User: A histidine sits midway along the strand that this minibinder pairs with on its target, a DUF3887 domain-containing protein from Flavobacterium.

Target: MSFMIFACNSTTKEVNDSDDVEKAKELTTSFYTNVKNKNYNNLISILNPDLNSNNLKKLFHSKDSMFGNIEKYDIKDIQTTKITNNGKEKTDIIVEVKTFYKNYTFNENLNFSIDSLNNTILEGYHFKTVHPDNYGFSK

Starting binder: MIIESATIKPLPFGGKEYIFVLLYGRDDDGERYYDFLVFNKKGKLVAANEDENIKFKTKEEAKEYAKKLLEEQQ

Predicted complex (target, then binder):
């Protein structure tokens, strides 16, 4: 007869822990520094470290060619959720940003995750024109 | 398409990881629809909608079509 020796284990959830919010600000600053400096390889590697894609770089190039250089960004919201399960942490970060180009504005969303080994992955990047009826760009 | 928004995210499928690009925008008549691009791990474009008669009304339709194309390549 097997005896189940695994106990129910501790799981904690921390929302908007101050260290996590500061980390979110750091990740966001790094992301938009790479956008401003046109370091697209760095942006793409956060999505997948093994990825090298000229076609993805062309998408970022097309956005920048259409709208020019990013001039500033404003963080509008940060939501962090850290789940610790038996001592192993995972942190999910959602950042909402408004970005300003010379002639146009975007609402953007960054999703990061940080695993228990402190590896950061960009889980998603979304941008949307503020006034879609006035402008867009062709691919 | 005149692109109004885009989403770029990993897409796990069939034991592999892809990069999924979801596009949303309008045609010359102002009709809004979704489109997509799928890149493999090496950055090659491996799926796109080549049927000009298909305009996806929801992101779920576009994503399911993309997965169908990826499945057909296995």
């Amino acid at each position: 007869m097997s005896f189940m020796i695994f106990a129910c284990n501790s799981t904690t959830k921390e929302v908007n822990d101050s260290d996590d919010v500061e980390k979110a600000k750091e990740l966001t600053t790094s992301f938009y520094t790479n956008v401003k400096n046109k370091n697209y390889n760095n942006l793409i590697s956060i999505l997948n470290p093994d990825l090298n894609s000229n076609n993805l770089k062309k998408l970022f190039h097309s956005k920048d060619s259409m709208f020019g250089n990013i001039e500033k960004y404003d963080i509008k919201d940060i939501q962090t959720t850290k789940i610790t399960n038996n001592g192993k942490e995972k942190t999910d970060i959602i950042v909402e940003v408004k970005t300003f180009y010379k002639n146009y504005t975007f609402n953007e969303n960054l999703n990061f995750s940080i695993d228990s080994l402190n590896n950061t992955i960009l889980e998603g990047y979304h941008f949307k024109t503020v006034h879609p009826d006035n402008y867009g760009f062709s691919k | 398409m005149i692109i109004e928004s885009a989403t770029i995210k990993p897409l796990p499928f069939g034991g592999k990881e892809y990069i999924f690009v979801l596009l949303y925008g309008r045609d010359d008549d102002g009709e809004r629809y979704y489109d997509f691009l799928v890149f493999n791990k090496k950055g090659k474009l491996v799926a796109a909608n080549e049927d000009e008669n298909i305009k996806f009304k929801t992101k779920e339709e576009a994503k399911e079509y993309a997965k169908k194309l990826l499945e057909e390549q296995q």

How do they fit together?

Reply: The binder's first strand runs alongside that histidine, target His126, making backbone hydrogen bonds to target Tyr125, Phe127 and Thr129. Its second and third strands reach a helix and nearby loops. All structures and binding effects here are computed predictions, not measurements.

User: What does mutating binder proline 10 to arginine do? The proline, in the first strand, rests against target Glu123.

Reply: It is predicted to boost binding greatly, and this design becomes the running best. Arg10 forms a salt bridge and a backbone hydrogen bond with target Glu123, lies against Ile121 and bonds to the backbone of Leu47. Arginine probably helps by supplying both a positive charge and the backbone NH that proline lacks.

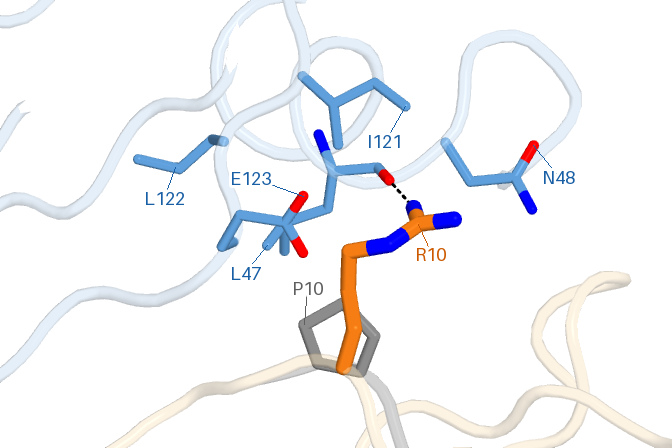
Proline 10 to arginine, with the old side chain gray, the new one orange, and target residues including Leu47, Ile121 and Glu123 blue. Throughout, dashed lines are the polar contacts of just the one model drawn; the text follows the consensus of the predictions, so the two can differ.

User: In the binder's second strand, Arg26 hydrogen-bonds to the backbone of target Pro132. What about arginine 26 to valine?

Reply: Predicted binding is about the same, so arginine stays. Val26 only grazes target Gly136 and Phe137. Contacts elsewhere are both gained and lost, perhaps balancing out.

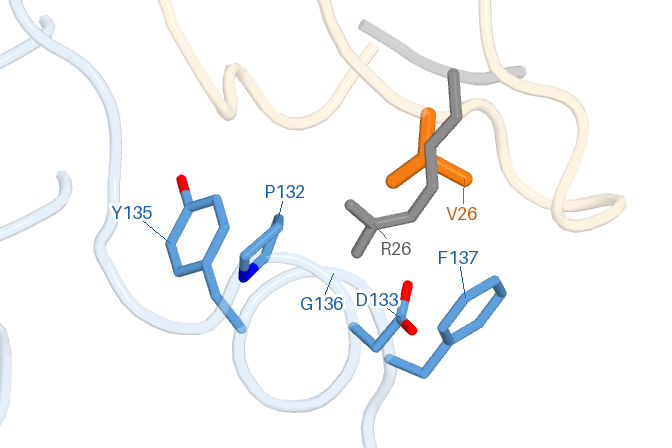
Arginine 26 to valine, near target Pro132, Gly136 and Phe137.

User: And lysine 9 to glutamine? This first-strand lysine just brushes target Glu123 and Gly124.

Reply: Little change is expected, and the running best stands. Gln9 is equally peripheral, which likely explains the indifference.

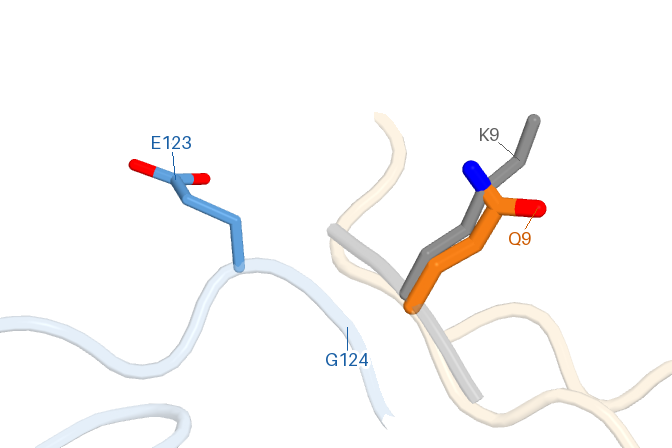
Lysine 9 to glutamine, beside target Glu123 and Gly124.

User: Binder Arg10 engages target Leu47, Ile121 and Glu123. How does arginine 10 to methionine fare?

Reply: It is expected to hurt, so arginine remains. Met10 keeps the backbone bond to target Glu123 but loses the side-chain contacts, suggesting that arginine contributes more than a backbone NH.

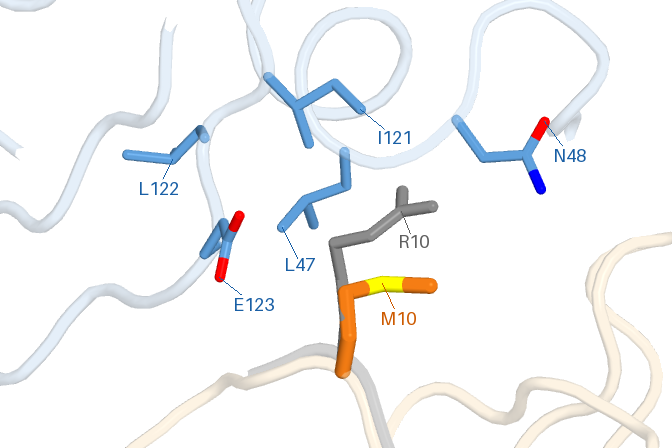
Arginine 10 to methionine, with target Leu47, Ile121 and Glu123.

User: What of lysine 9 to arginine, at the fringe of target Glu123 and Gly124?

Reply: The mutation is predicted to be neutral and is not kept. Arg9 also just skims those residues, forming no salt bridge.

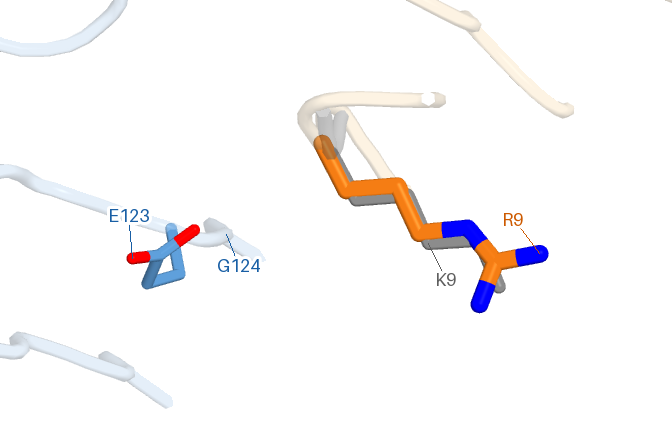
Lysine 9 to arginine, beside target Glu123 and Gly124.

User: Ser5, in the binder's first strand, lies against target Lys128. What happens with serine 5 to glutamate?

Reply: This is expected to help, and it joins Arg10 in the running best. Glu5 hydrogen-bonds to target His126 and lies along both it and Lys128. Its longer reach and negative charge plausibly suit this histidine and lysine surface.

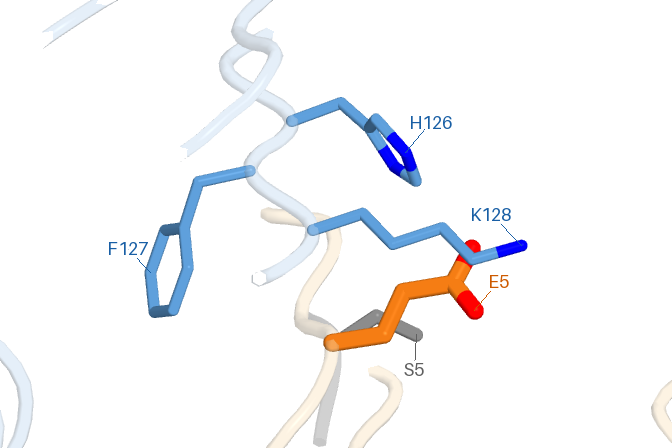
Serine 5 to glutamate, with target His126, Phe127 and Lys128.

User: With binder Glu5 in place, Lys9 still brushes target Glu123 and Gly124. What does lysine 9 to arginine do here?

Reply: Predicted binding holds steady, and lysine stays. Arginine makes the same faint contacts.

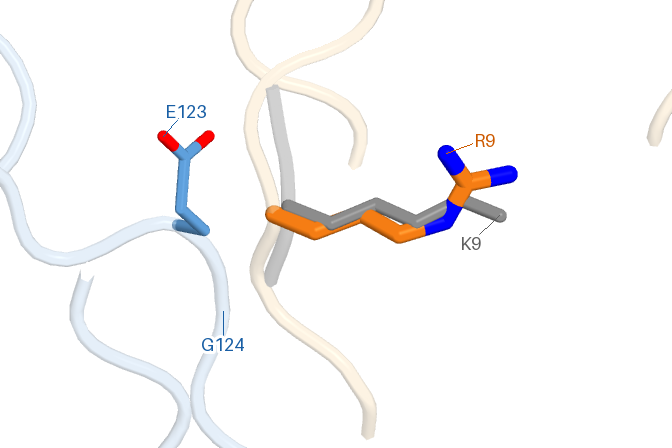
Lysine 9 to arginine, with target Glu123 and Gly124.

User: And arginine 26 to leucine? In this running best, the arginine has no consistent target partner.

Reply: It is expected neither to help nor to hurt, and is left out. Leu26 finds no steady partner either. Binder Ala6 and Thr7 lose hydrogen bonds to target His126, apparently at little cost.

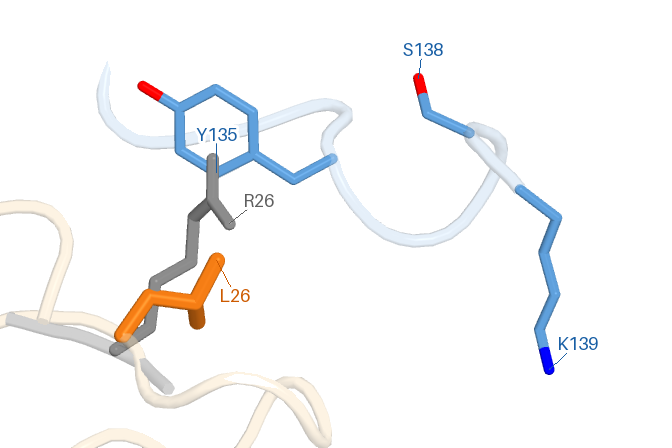
Arginine 26 to leucine, near target Tyr135, Ser138 and Lys139.

User: Phe39, in the binder's third strand, leans on Asn55 and Leu56 of the target helix. What about phenylalanine 39 to glutamine?

Reply: The mutation is predicted to boost binding and is carried forward with Glu5 and Arg10. Gln39 hydrogen-bonds to target Ser53, which loses its bond to binder Gly43. Binder Ile8 and Leu37 now contact target Leu56 and Asn55, respectively. A polar side chain may suit this rim better, though other contacts shift too.

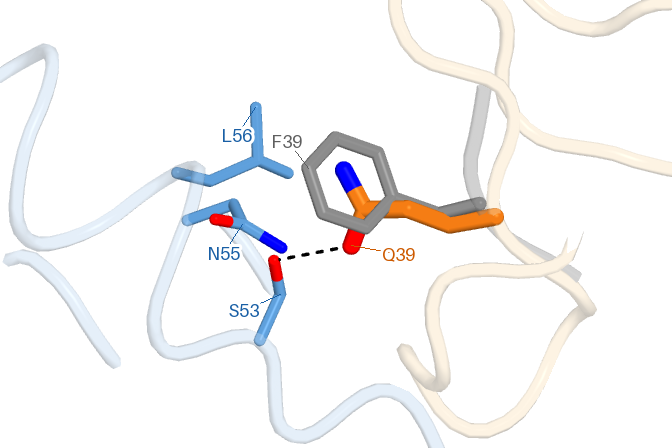
Phenylalanine 39 to glutamine, with target Ser53, Asn55 and Leu56.

User: Leu45, in a binder loop, hardly reaches target Asn55. Does leucine 45 to isoleucine matter?

Reply: No real change is predicted, so leucine stays. Ile45 sits more snugly against target Asn55, but a hydrophobic contact with this polar residue probably adds little.

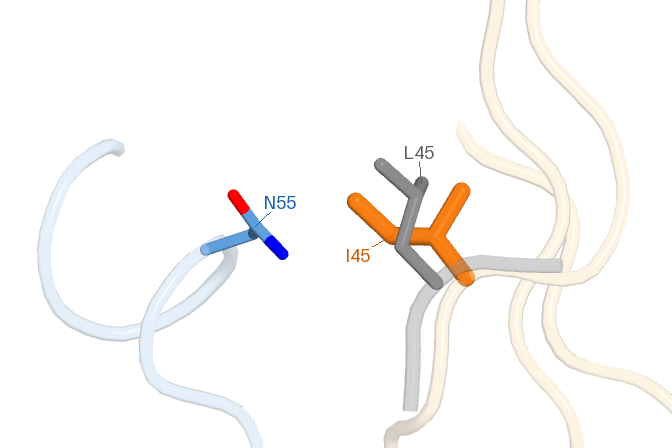
Leucine 45 to isoleucine, beside target Asn55.

User: On the design carrying Gln39, what about lysine 9 to arginine, where lysine still skims target Glu123 and Gly124?

Reply: Expected binding is again unchanged, as is the running best. Arg9 remains marginal, and binder Arg26 loses its bond to target Pro132 without evident penalty.

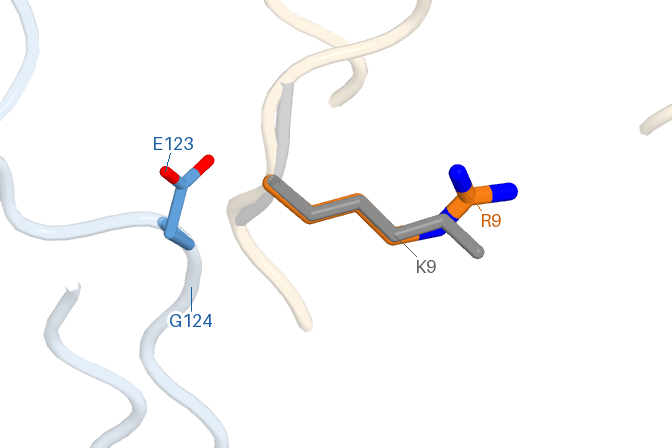
Lysine 9 to arginine, near target Glu123 and Gly124.

User: Ala6, in the binder's first strand, pairs backbones with target Phe127 and nestles against it. What follows from alanine 6 to phenylalanine?

Reply: It is predicted to diminish binding sharply and is dropped. The binder cannot be placed reliably, so its new contacts are unknown. Most likely the ring has no room where the methyl group fits.

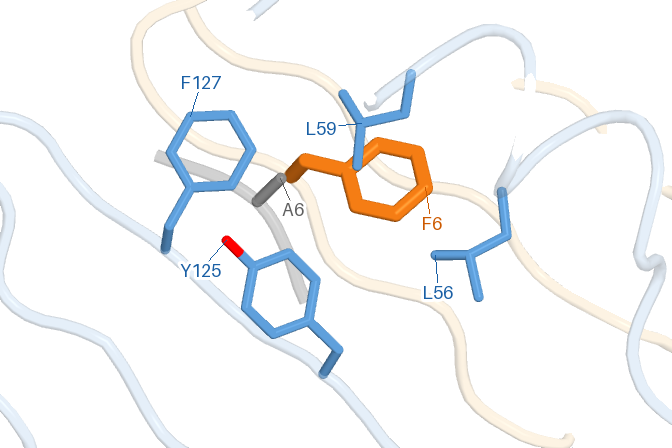
Alanine 6 to phenylalanine, with target Leu56, Leu59, Tyr125 and Phe127.

User: And leucine 45 to asparagine, where the loop leucine grazes target Asn55?

Reply: That is expected to hurt, so leucine remains. Asn45 gains a hydrogen bond to target Asn55, but binder Ile3 loses its hold on target Phe137 and Lys139. Similar losses occur in neutral designs, so the contacts don't fully explain this result.

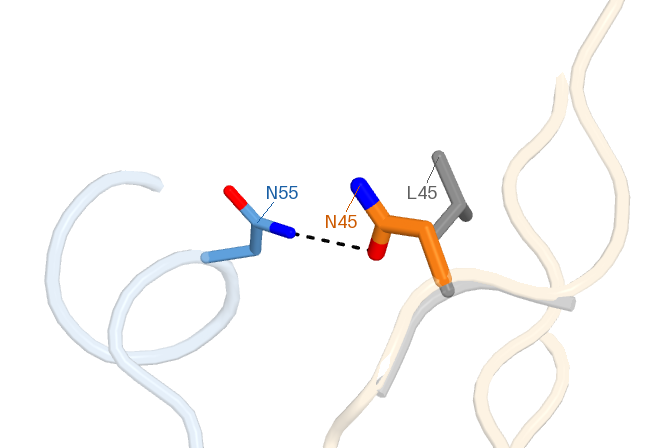
Leucine 45 to asparagine, beside target Asn55.

User: Binder Glu5 bonds to target His126 and touches Lys128. How does glutamate 5 to isoleucine do?

Reply: It is expected to hurt badly, and glutamate stays. No dependable bound arrangement emerges. Since serine is tolerated and glutamate preferred, a branched hydrophobic group probably mismatches this polar surface.

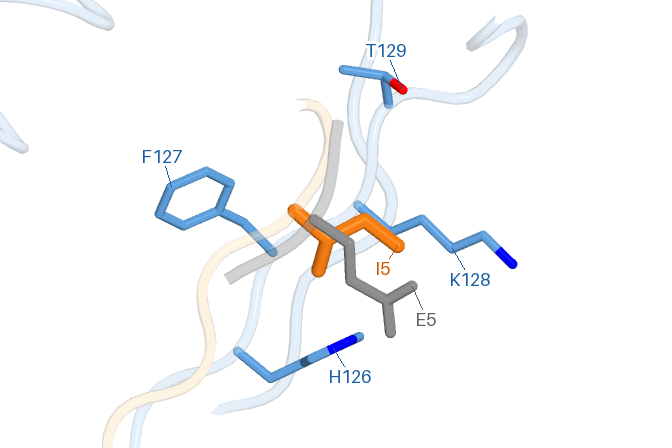
Glutamate 5 to isoleucine, laid onto the earlier design's pose, with target His126 and Lys128.

User: What about isoleucine 19 to phenylalanine? This second-strand isoleucine meets target Leu51.

Reply: Predicted binding diminishes steeply, so the running best stands. The model gives no trustworthy placement, possibly because the ring crowds the space beside target Leu51.

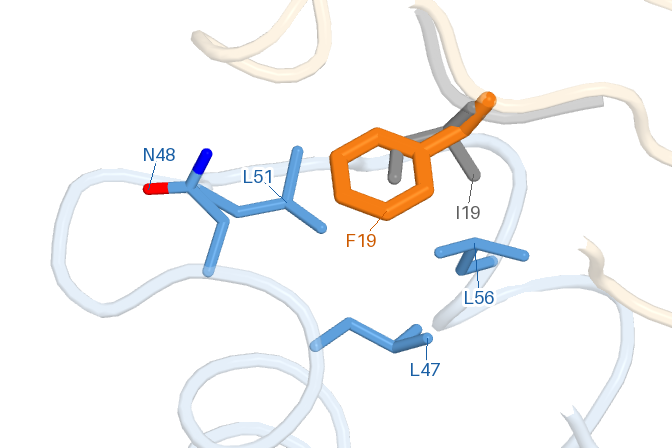
Isoleucine 19 to phenylalanine, laid onto the earlier design's pose, with target Leu47, Leu51 and Leu56.

User: Gly43, in a binder loop, lightly touches target Leu51, Asn52 and Ser53. What does glycine 43 to leucine do?

Reply: It is predicted to diminish binding greatly and is discarded. Leu43 presses on target Ser53, while binder Ile2 and Ile3 lose contact with target Gly136 and Phe137. The loop may need glycine's small size or backbone freedom.

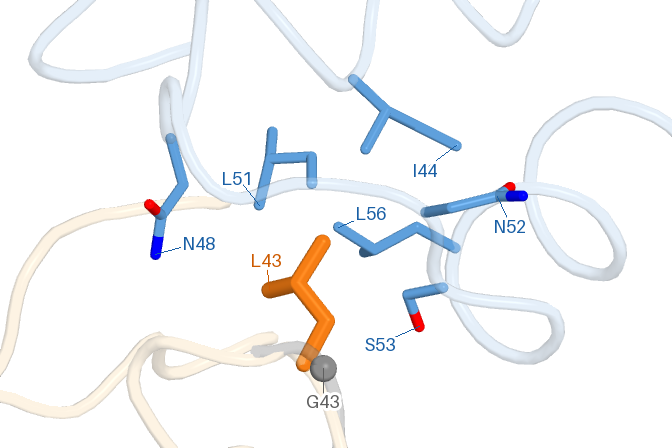
Glycine 43 to leucine, with target Leu51, Asn52 and Ser53.

User: Binder Arg26 now bonds to the backbones of target Pro132 and Tyr135. What of arginine 26 to leucine in this setting?

Reply: Binding is expected to stay level, and arginine is retained. Leu26 rests on target Tyr135, which binder Ile2 and Glu4 also engage, perhaps offsetting lost contacts with target Gly136 and Phe137.

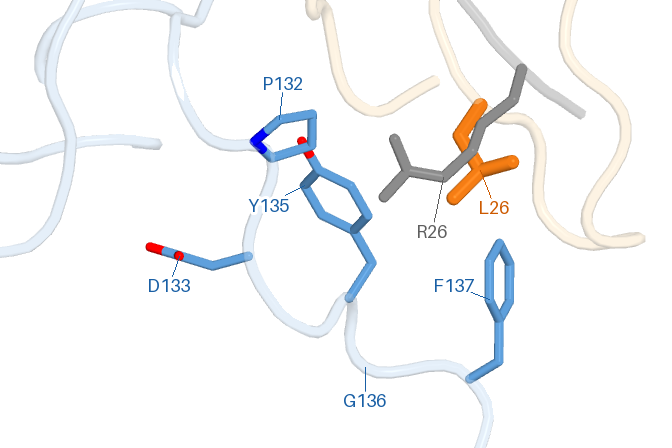
Arginine 26 to leucine, with target Pro132, Tyr135 and Phe137.

User: Ile3, in the binder's first strand, pairs backbones with target Phe137 and lies against it and Lys139. What about isoleucine 3 to asparagine?

Reply: The mutation is expected to hurt severely and is not kept. The complex is too uncertain to read contacts from, but a polar amide probably cannot replace the hydrophobic contact.

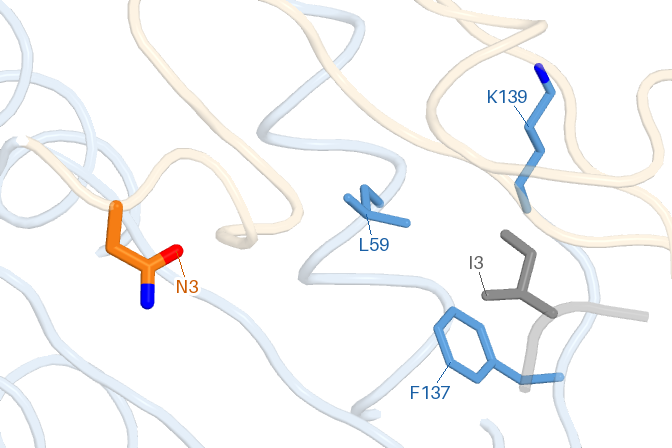
Isoleucine 3 to asparagine, laid onto the earlier design's pose, with target Leu59, Phe137 and Lys139.

User: And isoleucine 3 to tryptophan, starting from those same contacts?

Reply: It is predicted to diminish binding, though less than asparagine, so isoleucine stays. Trp3 leaves target Phe137 and Lys139 and only brushes Met66 and Phe67, while binder Ile2 and Glu4 lose contacts too. Shape seems to matter as well as hydrophobicity.

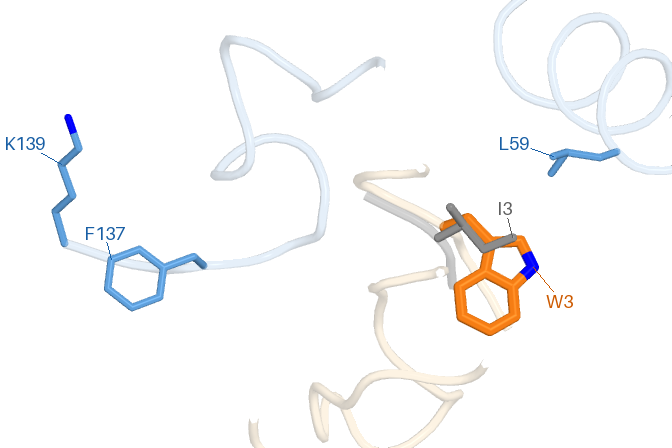
Isoleucine 3 to tryptophan, with target Leu59, Phe137 and Lys139.

User: Which design comes out best overall?

Reply: The one combining proline 10 to arginine, serine 5 to glutamate and phenylalanine 39 to glutamine. Its interface is confidently modelled, and it is predicted to bind far better than the start.

Final binder: MIIEEATIKRLPFGGKEYIFVLLYGRDDDGERYYDFLVQNKKGKLVAANEDENIKFKTKEEAKEYAKKLLEEQQ

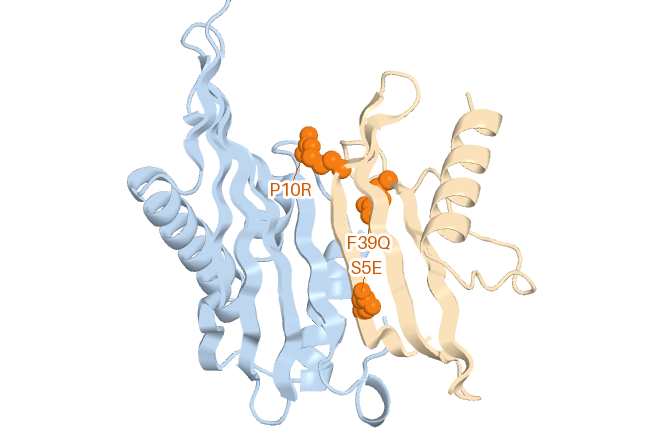
The final complex, with the target pale blue, the binder pale orange and the side chains that differ from the start as orange spheres.

User: So what does this target want from a binder?

Reply: The predictions favor a strand that pairs with the target's backbone from Glu123 to Thr129. Along it, they favor arginine at binder position 10, facing target Glu123, and glutamate at 5, facing target His126 and Lys128. At the rim, glutamine at 39 suits target Ser53.

The modelled hydrophobic contacts rest on modest side chains: binder Ile3 on target Phe137, Ala6 on Phe127 and Ile19 on Leu51. Binder Ile8 sits among target Leu47, Leu56, Leu59 and Phe60, though no mutation tests it. Binder positions 9 and 26 tolerate the substitutions tried, and 45 accepts leucine or isoleucine.

In the binder, the predictions argue against large aromatics at 3, 6 and 19, asparagine at 3 or 45, hydrophobic replacements for Glu5 or Arg10, and added bulk at Gly43.